The target is a copper chaperone from Flavobacteriaceae.

Target sequence: MRTTFEFQPKKSGINERALLDKLHNLPNIWNTTLDMDNASISFEYLTTSDLEVVRRELHELGCSVINDTGRFDIPENHP

Starting antibody, numbered sequentially along each chain: VH: QVQLQQPGAEVVKPGASVRLSCKASGYNATYYDINWVKQRPGQGLEWIGNIAFYSGKTNHNEKFKSKATLTADTSSSTAYMQLSSLTSDDSAVYYCARISSTFSDFAYWGQGTTLTVSS VL: DVQMTQSPASLSVSVGETVTITCRASENINDNLAWYQQKQGKSPQLLVYAASNLAAGVPSRFSGSGSGTQYSLKINSLQSEDFGSYYCQHYPPPTRTFGSGTKLEIK

Co-folded model of the target and the binder:
């Protein structure tokens, strides 16, 4: 499964390196992509509990998830 | 613009090893994995594996796990695939590819390297 | 392991005809399927992602459909530039599986 989380950074900004470090070290997360212009992150995951792990880790890095736009109920444009 | 640059051709002898390259440009290479795909003459596409530039983490199609070694050099934005113990079955076009920003499809492809293994 | 069965293996058709290519999966793949076009001597190009979404710049005569285990690529009013090979791809993390391909030849 693949999804996209839109997030709202805290006022102190985003540490891109810490974000990428975290997601690349999660065991059931692959193909992480980052779009800073749209404040979004996309990734492949194994189970729905992995989504909650990602949400929690983003929150701890100051990135509150505000929307999950990669799910099947909203078609996405391909670039 | 996103580009994946590959050499056009390589000719090698059976039993040797070769290292194929894929140079990424037009985007931040640390944000995306590079995927490798094999296509033998007149045949279909086979996924070999991928590598994450950021971490060096790899995944392989089990068929290619002992054949292909994937590495990446983040400073040059270049991914590498080393193929070992070459036989005529390894003669093929090898593509590198990158996923789109939002889905897992291969939106961007290199032009491919034609590898010829001949004595 | 999910097996992908693509049919037909080859097809000869005339310009203006409608063509349907199918991919069948051995289990539900939840629309995690793409379609690619490869013209002779060129790299593959994405046509369809997530089973039914057209990639940017792809003519509207192409459409993807299906769900669960059965998926199709349809080409309405075939043009001479549409000949080549077509591949489906299932992309379960962390792996990818291509279908065997369909060679489309124009009469």
């Amino acid at each position: 499964m693949r999804t996209t989380f839109e997030f709202q950074p805290k006022k102190s900004g985003i540490n891109e390196r810490a974000l990428l470090d975290k997601l690349h070290n999660l065991p059931n997360i692959w193909n992480t992509t980052l779009d800073m212009d749209n404040a979004s992150i996309s990734f492949e995951y194994l189970t729905t509990s992995d989504l909650e792990v990602v949400r929690r880790e983003l929150h701890e890095l100051g990135c509150s998830v505000i929307n999950d736009t990669g799910r099947f109920d909203i078609p996405e444009n391909h670039p | 613009q996103v580009q994946l640059q590959q050499p056009g051709a390589e000719v090698v002898k059976p039993g040797a090893s070769v290292r194929l390259s894929c140079k990424a440009s037009g985007y931040n290479a640390t944000y995306y994995d590079i995927n490798w795909v094999k296509q033998r003459p007149g045949q279909g596409l086979e996924w070999i594996g991928n590598i994450a530039f950021y971490s060096g983490k790899t995944n392989h199609n089990e068929k290619f796990k002992s054949k292909a070694t994937l590495t990446a050099d983040t400073s040059s934005s270049t991914a590498y695939m080393q193929l070992s113990s070459l036989t005529s079955d390894d003669s093929a076009v090898y593509y590198c590819a990158r996923i789109s920003s939002t889905f897992s499809d291969f939106a961007y492809w290199g032009q491919g390297t034609t590898l010829t293994v001949s004595s | 392991d999910v097996q992908m069965t693509q049919s037909p293996a080859s097809l000869s058709v005339s310009v203006g005809e409608t063509v349907t290519i199918t991919c069948r999966a051995s289990e539900n793949i939840n629309d995690n399927l793409a379609w690619y076009q490869q013209k002779q001597g060129k790299s593959p190009q994405l046509l369809v992602y997530a089973a039914s979404n057209l990639a940017a710049g792809v003519p509207s005569r192409f459409s993807g459909s299906g769900s669960g285990t059965q998926y199709s690529l349809k080409i309405n009013s075939l043009q001479s530039e549409d000949f080549g090979s077509y591949y489906c791809q299932h992309y379960p993390p962390p792996t990818r599986t291509f279908g065997s391909g369909t060679k489309l030849e124009i009469k």

All structures and outcomes here are a model's predictions, and none has been verified by experiment.

Problem: VH Lys57 only grazes the target's His24, Leu26, Ile29 and Trp30, and VH Ser100 its Arg2. What do VH K57R and S100G do?

Solution: The variant ranks higher and becomes the best design so far. VH Arg57 hydrogen-bonds to the target's Leu26 and Ile29 backbone and rests on Trp30, while VH Gly100 stays marginal. Arginine's several hydrogen-bond donors probably suit this loop's carbonyls.

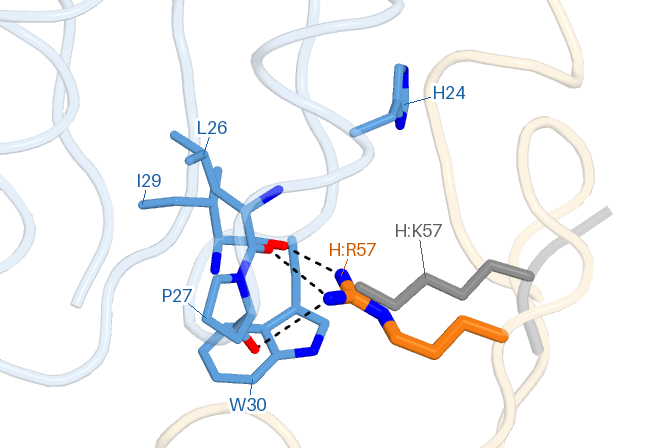
VH K57R beside target His24, Leu26, Ile29 and Trp30, with the old side chain gray, the new orange and the target blue. In every panel, a dashed line is a polar contact in that particular model; the description keeps to bonds found in a majority of the models.

Problem: VH Tyr54 lies on target Leu20, Asp21 and His24, hydrogen-bonding to Asp21. VH Ile99 touches target Arg2, Asn31 and Glu44. How do VH Y54E and I99K fare?

Solution: They are expected to reduce affinity greatly. The antibody docks differently, VH Glu54 has no lasting partner, and VH Lys99 just brushes target Leu34. Charges seem poor substitutes for these packed side chains.

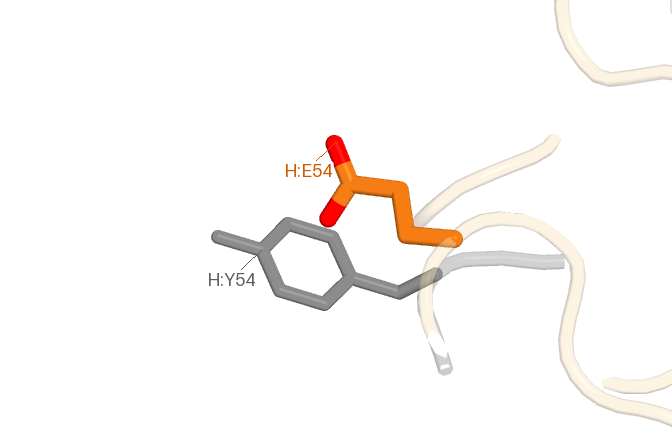
VH Y54E, with the old binder laid onto the new pose and no target residue near enough to draw.

Problem: VL Asp31 makes no stable contact, and VL Asn32 hardly reaches target Met1. What follows from VL D31N and N32E?

Solution: This better predicted binder is carried forward. VL Asn31 remains free, but VL Glu32 packs against target Met1 and hydrogen-bonds to its backbone, plausibly thanks to its longer reach.

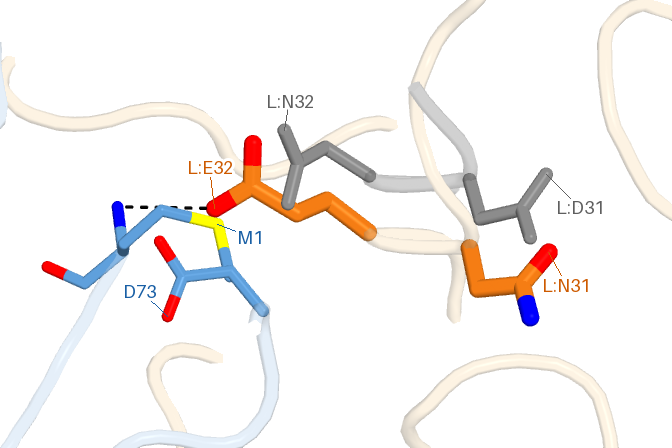
VL N32E and D31N near target Met1 and Asp73.

Problem: VH Arg57 bonds to the backbone of target Leu26, Pro27 and Ile29, and VH Phe103 touches target Phe72. What about VH R57P with F103S?

Solution: The variant ranks far lower, and no reliable binding arrangement emerges. Proline cannot donate hydrogen bonds and serine offers little packing surface, so either could be responsible.

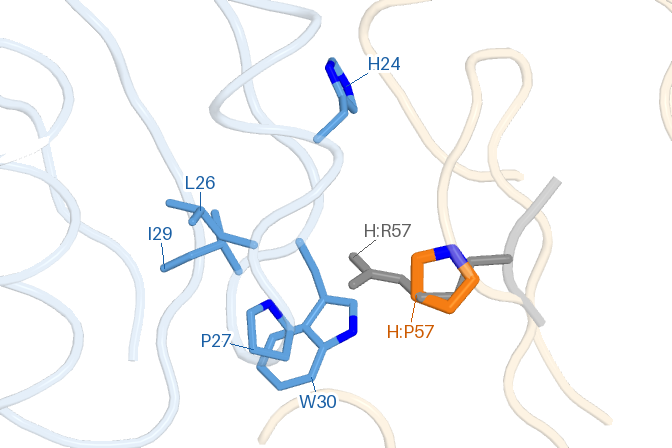
VH R57P laid onto the earlier design's pose, beside target Leu26, Pro27, Ile29 and Trp30.

Problem: VH Tyr54 covers the target helix around Asp21, and VL Pro93 meets target Trp30 and Glu44. How do VH Y54D and VL P93A compare?

Solution: A much weaker binder is expected. VL Ala93 keeps both contacts, but VH Asp54 replaces the ring with a negative charge near target Asp21, where repulsion is likely.

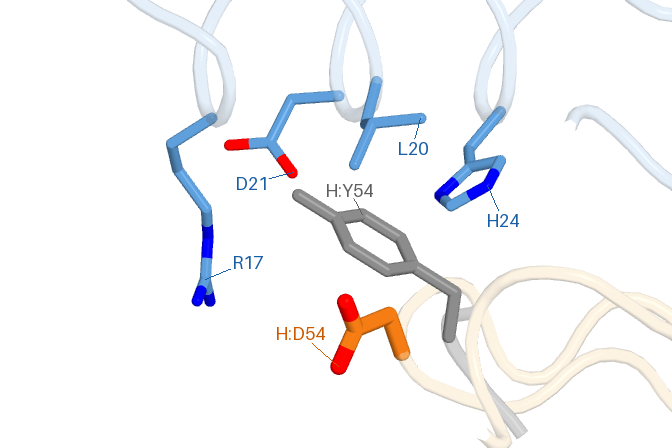
VH Y54D with target Arg17, Leu20, Asp21 and His24.

Problem: VH Arg57 holds the target's Leu26–Ile29 backbone, and VL Glu32 holds its Met1. What happens with VH R57K and VL E32N?

Solution: The design ranks far lower. Both restored residues merely skim the target, suggesting that the lost backbone bonds matter, though their shares cannot be separated.

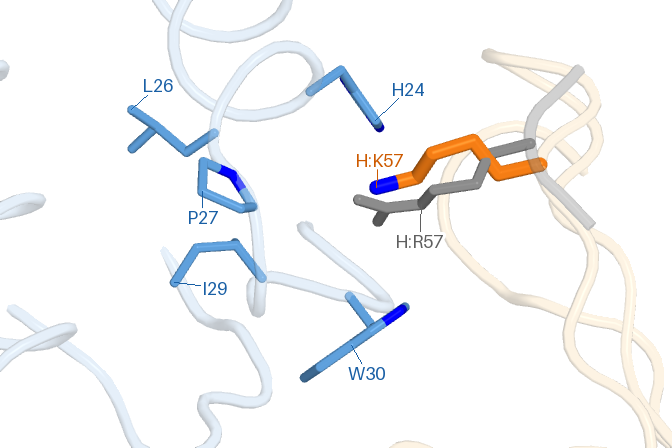
VH R57K near target His24, Leu26, Pro27, Ile29 and Trp30.

Problem: VH Gly100 grazes target Arg2, to which VH Ser101 bonds through its backbone. What do VH G100S and S101F change?

Solution: They are expected to enhance affinity greatly, giving a new best design so far. The pose shifts, and VH Ser100 meets target Pro79. VH Phe101 packs against target Thr4, Thr33, Leu34, Asp35, Ser40, Ile41 and Ser42, and its backbone bonds to Arg2, Thr33 and Ser42. The small side chains on these strands probably leave room for a flat ring.

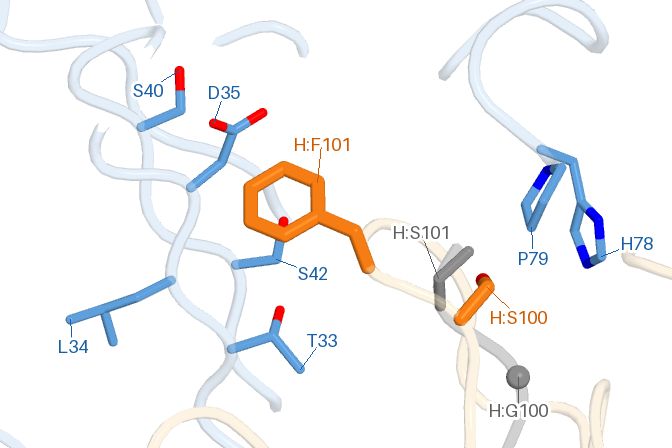
VH S101F and G100S with target Thr33, Leu34, Asp35, Ser40, Ser42 and Pro79.

Problem: VH Phe103 now rests on target Asp73 and His78, and VL Pro94 on target Trp30. What is the effect of VH F103E and VL P94R?

Solution: The ranking scarcely moves, and neither is kept. VH Glu103 is nearly out of contact, while VL Arg94 retains target Trp30 and adds a backbone bond to Glu44. Gains may offset losses.

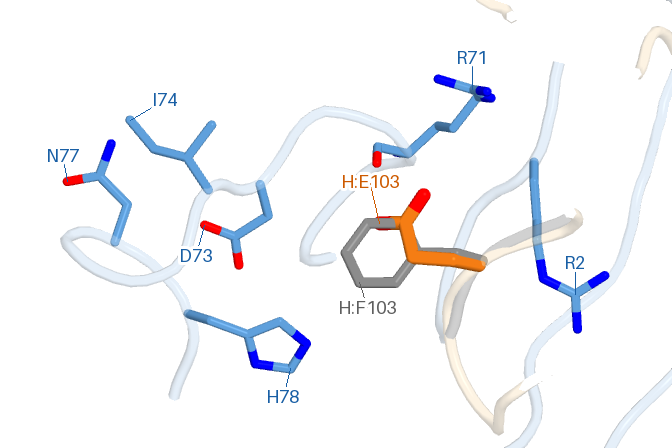
VH F103E near target Arg2, Arg71, Asp73 and His78.

Problem: VH Tyr31 hydrogen-bonds to target Glu16 and touches Leu34 and Met36, while VL Pro93 sits on target Trp30 and Glu44. How do VH Y31N and VL P93K perform?

Solution: The result is a poorer predicted binder. VH Asn31 keeps the Glu16 bond and gains bonds to the target's Leu34 backbone, and VL Lys93 adds target Tyr45. Lost packing on Met36, and VH Tyr54's lost bonds to target Arg17 and Asp21, may outweigh these additions.

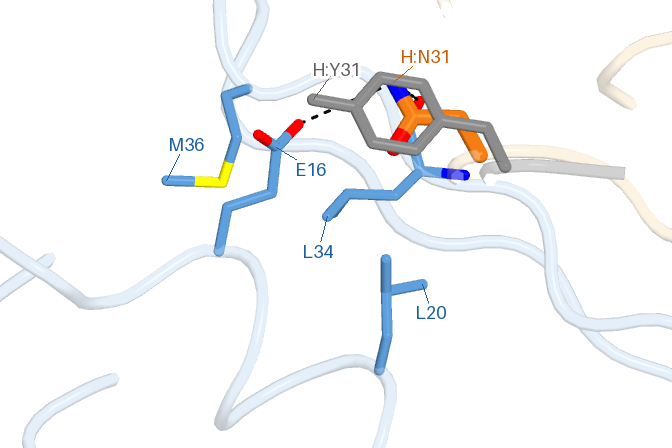
VH Y31N with target Glu16, Leu20, Leu34 and Met36.

Problem: VL Tyr49, in the framework, bonds to the target's Pro75 backbone and touches His78. VL Ala56 brushes target Pro79. What comes of VL Y49H and A56Y?

Solution: Predicted affinity is about the same, and the best design so far stands. Neither new residue holds the target, and other contacts with its tail disappear, so that region seems to contribute little.

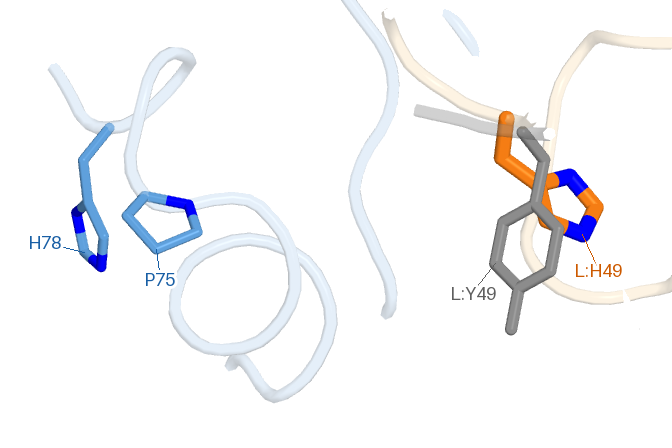
VL Y49H near target Pro75 and His78.

Problem: VH Ala52 hardly touches target His24, and VH Arg57 bonds to the neighboring loop. How do VH A52L and R57F fare?

Solution: This variant ranks far lower. VH Leu52 reaches target Asn31 and VH Phe57 lies on target His24, but this packing apparently cannot replace polar bonds to the backbone.

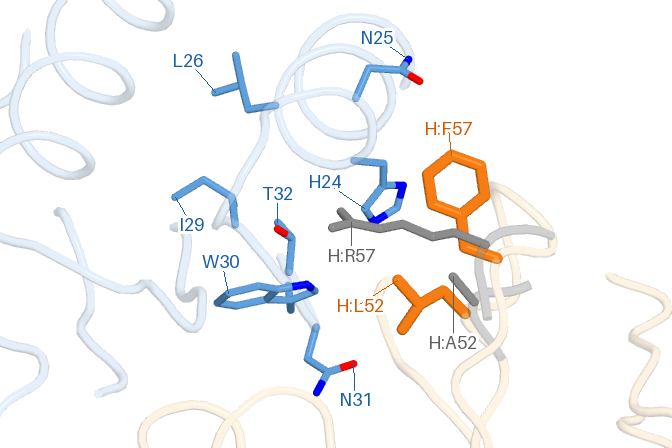
VH R57F and A52L with target His24, Leu26, Ile29 and Asn31.

Problem: VH Asn28 grazes target Glu16, and VH Phe101 lies across the target's strands. What do VH N28I and F101I do?

Solution: They are expected to reduce affinity sharply. VH Ile28 finds no partner. VH Ile101 keeps backbone bonds to target Arg2 and Thr33 but loses the ring's packing, so hydrophobicity alone seems insufficient.

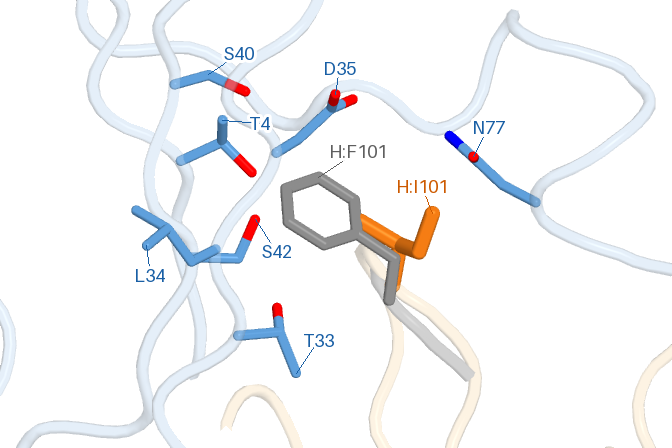
VH F101I with target Thr4, Thr33, Leu34, Asp35, Ser40 and Ser42.

Problem: With VH Phe101 on those strands and VL Pro93 on target Trp30 and Glu44, what follows from VH F101N and VL P93S?

Solution: The variant is expected to be a far weaker binder. The pose shifts, and VH Asn101 retains only its backbone bond to target Arg2. VL Ser93 gains bonds to target Met1 and Glu44, which apparently cannot make up for the ring.

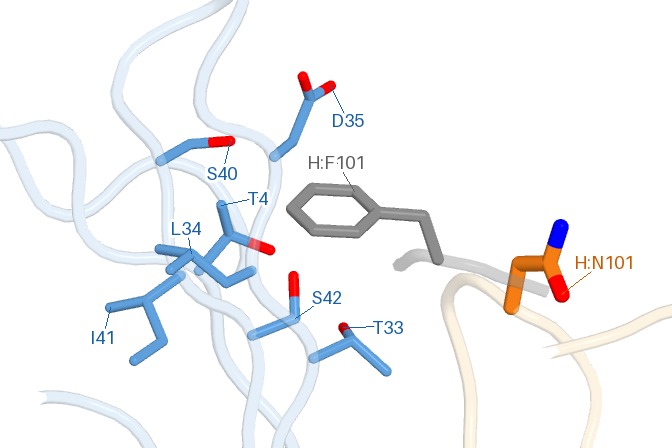
VH F101N with target Thr4, Thr33, Asp35, Ser40 and Ser42.

Problem: VH Arg57 bonds to the target's Leu26–Ile29 backbone, and VH Ile99 touches target Thr33. How do VH R57Y and I99V compare?

Solution: They yield a much poorer predicted binder. VH Tyr57 lies on target His24 without bonding to the loop, VH Val99 barely reaches Thr33, and VH Tyr54 loses its bond to target Asp21. A ring again seems ill suited to VH position 57.

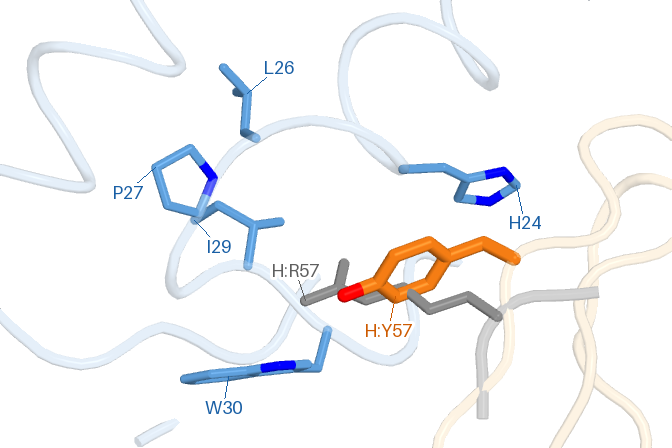
VH R57Y beside target His24, Leu26, Pro27 and Ile29.

Problem: VH Arg57 holds that same loop, and VH Asp105 hydrogen-bonds to target His78. What happens with VH R57K and D105N?

Solution: The variant ranks about level and is not adopted. VH Asn105 lets go of the target, while VH Lys57 bonds to the target's His24 backbone. Lysine lacked this bond in the earlier pose, which may explain why it is tolerated now.

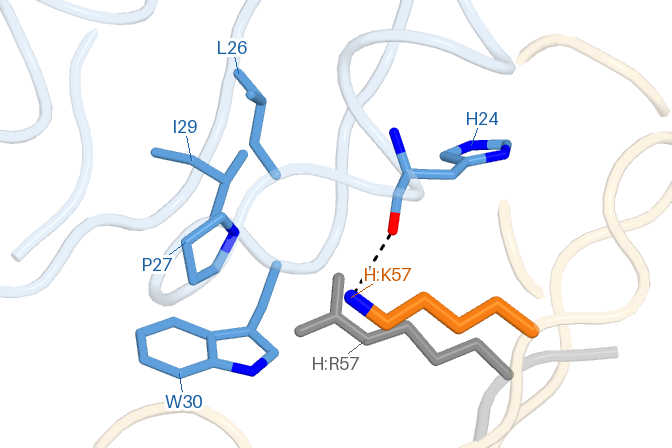
VH R57K with target His24, Leu26, Pro27 and Ile29.

Problem: VH Tyr31 contacts target Glu16, Leu34 and Met36, and VL Tyr49 contacts target Pro75 and His78. What about VH Y31R with VL Y49K?

Solution: The design ranks far lower, although VH Arg31 forms a salt bridge with target Glu16 and keeps Leu34 and Met36. VL Lys49 loses contact, and VH Tyr54 loses its hold on target Arg17, Leu20 and Asp21. Since VL Tyr49 was replaced earlier at no evident cost, the disturbed helix contacts are the likelier cause.

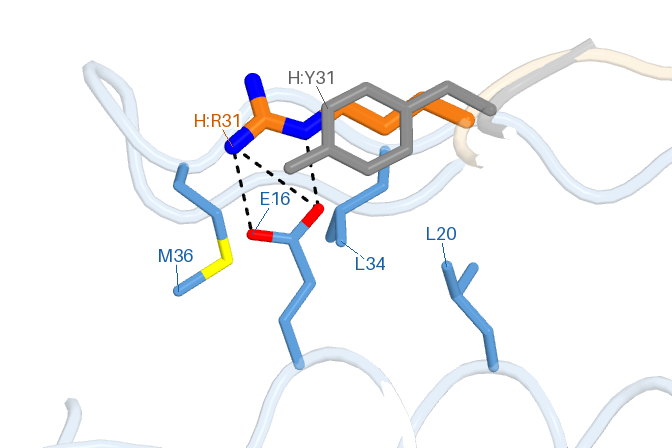
VH Y31R with target Glu16, Leu20, Leu34 and Met36.

The best design overall carries VH K57R and S101F with VL D31N and N32E. It ranks far higher than the start, and its interface is predicted with confidence.

Final sequence: VH: QVQLQQPGAEVVKPGASVRLSCKASGYNATYYDINWVKQRPGQGLEWIGNIAFYSGRTNHNEKFKSKATLTADTSSSTAYMQLSSLTSDDSAVYYCARISFTFSDFAYWGQGTTLTVSS VL: DVQMTQSPASLSVSVGETVTITCRASENINNELAWYQQKQGKSPQLLVYAASNLAAGVPSRFSGSGSGTQYSLKINSLQSEDFGSYYCQHYPPPTRTFGSGTKLEIK

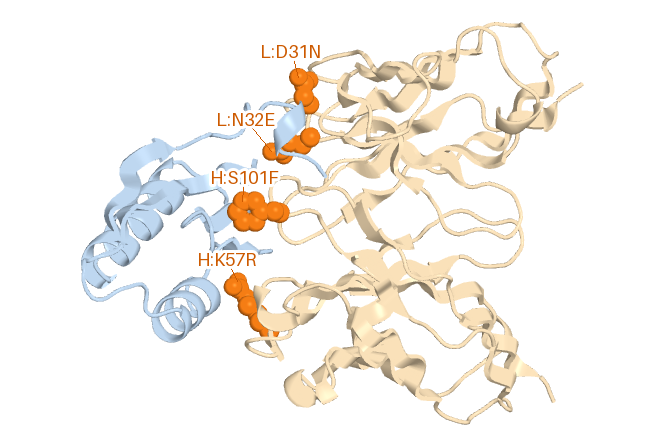
The final complex, target pale blue and binder pale orange, with side chains that differ from the start as orange spheres.

For this target, the predictions favor phenylalanine at VH 101 against the strands around Thr33 and Ser42, tyrosine at VH 54 on the Leu20–His24 helix, and tyrosine at VH 31 by Glu16 and Met36. They favor a long, positive hydrogen-bond donor at VH 57 for the target's exposed backbone, and glutamate at VL 32 to reach its Met1. VL Arg96 pairs with target Glu44 but is untested, and contacts with the target's Pro75–Pro79 tail appear more dispensable. They argue against acids at VH 54, rings or proline at VH 57, and smaller residues at VH 101. Because every variant pairs two mutations, these individual preferences remain inferences.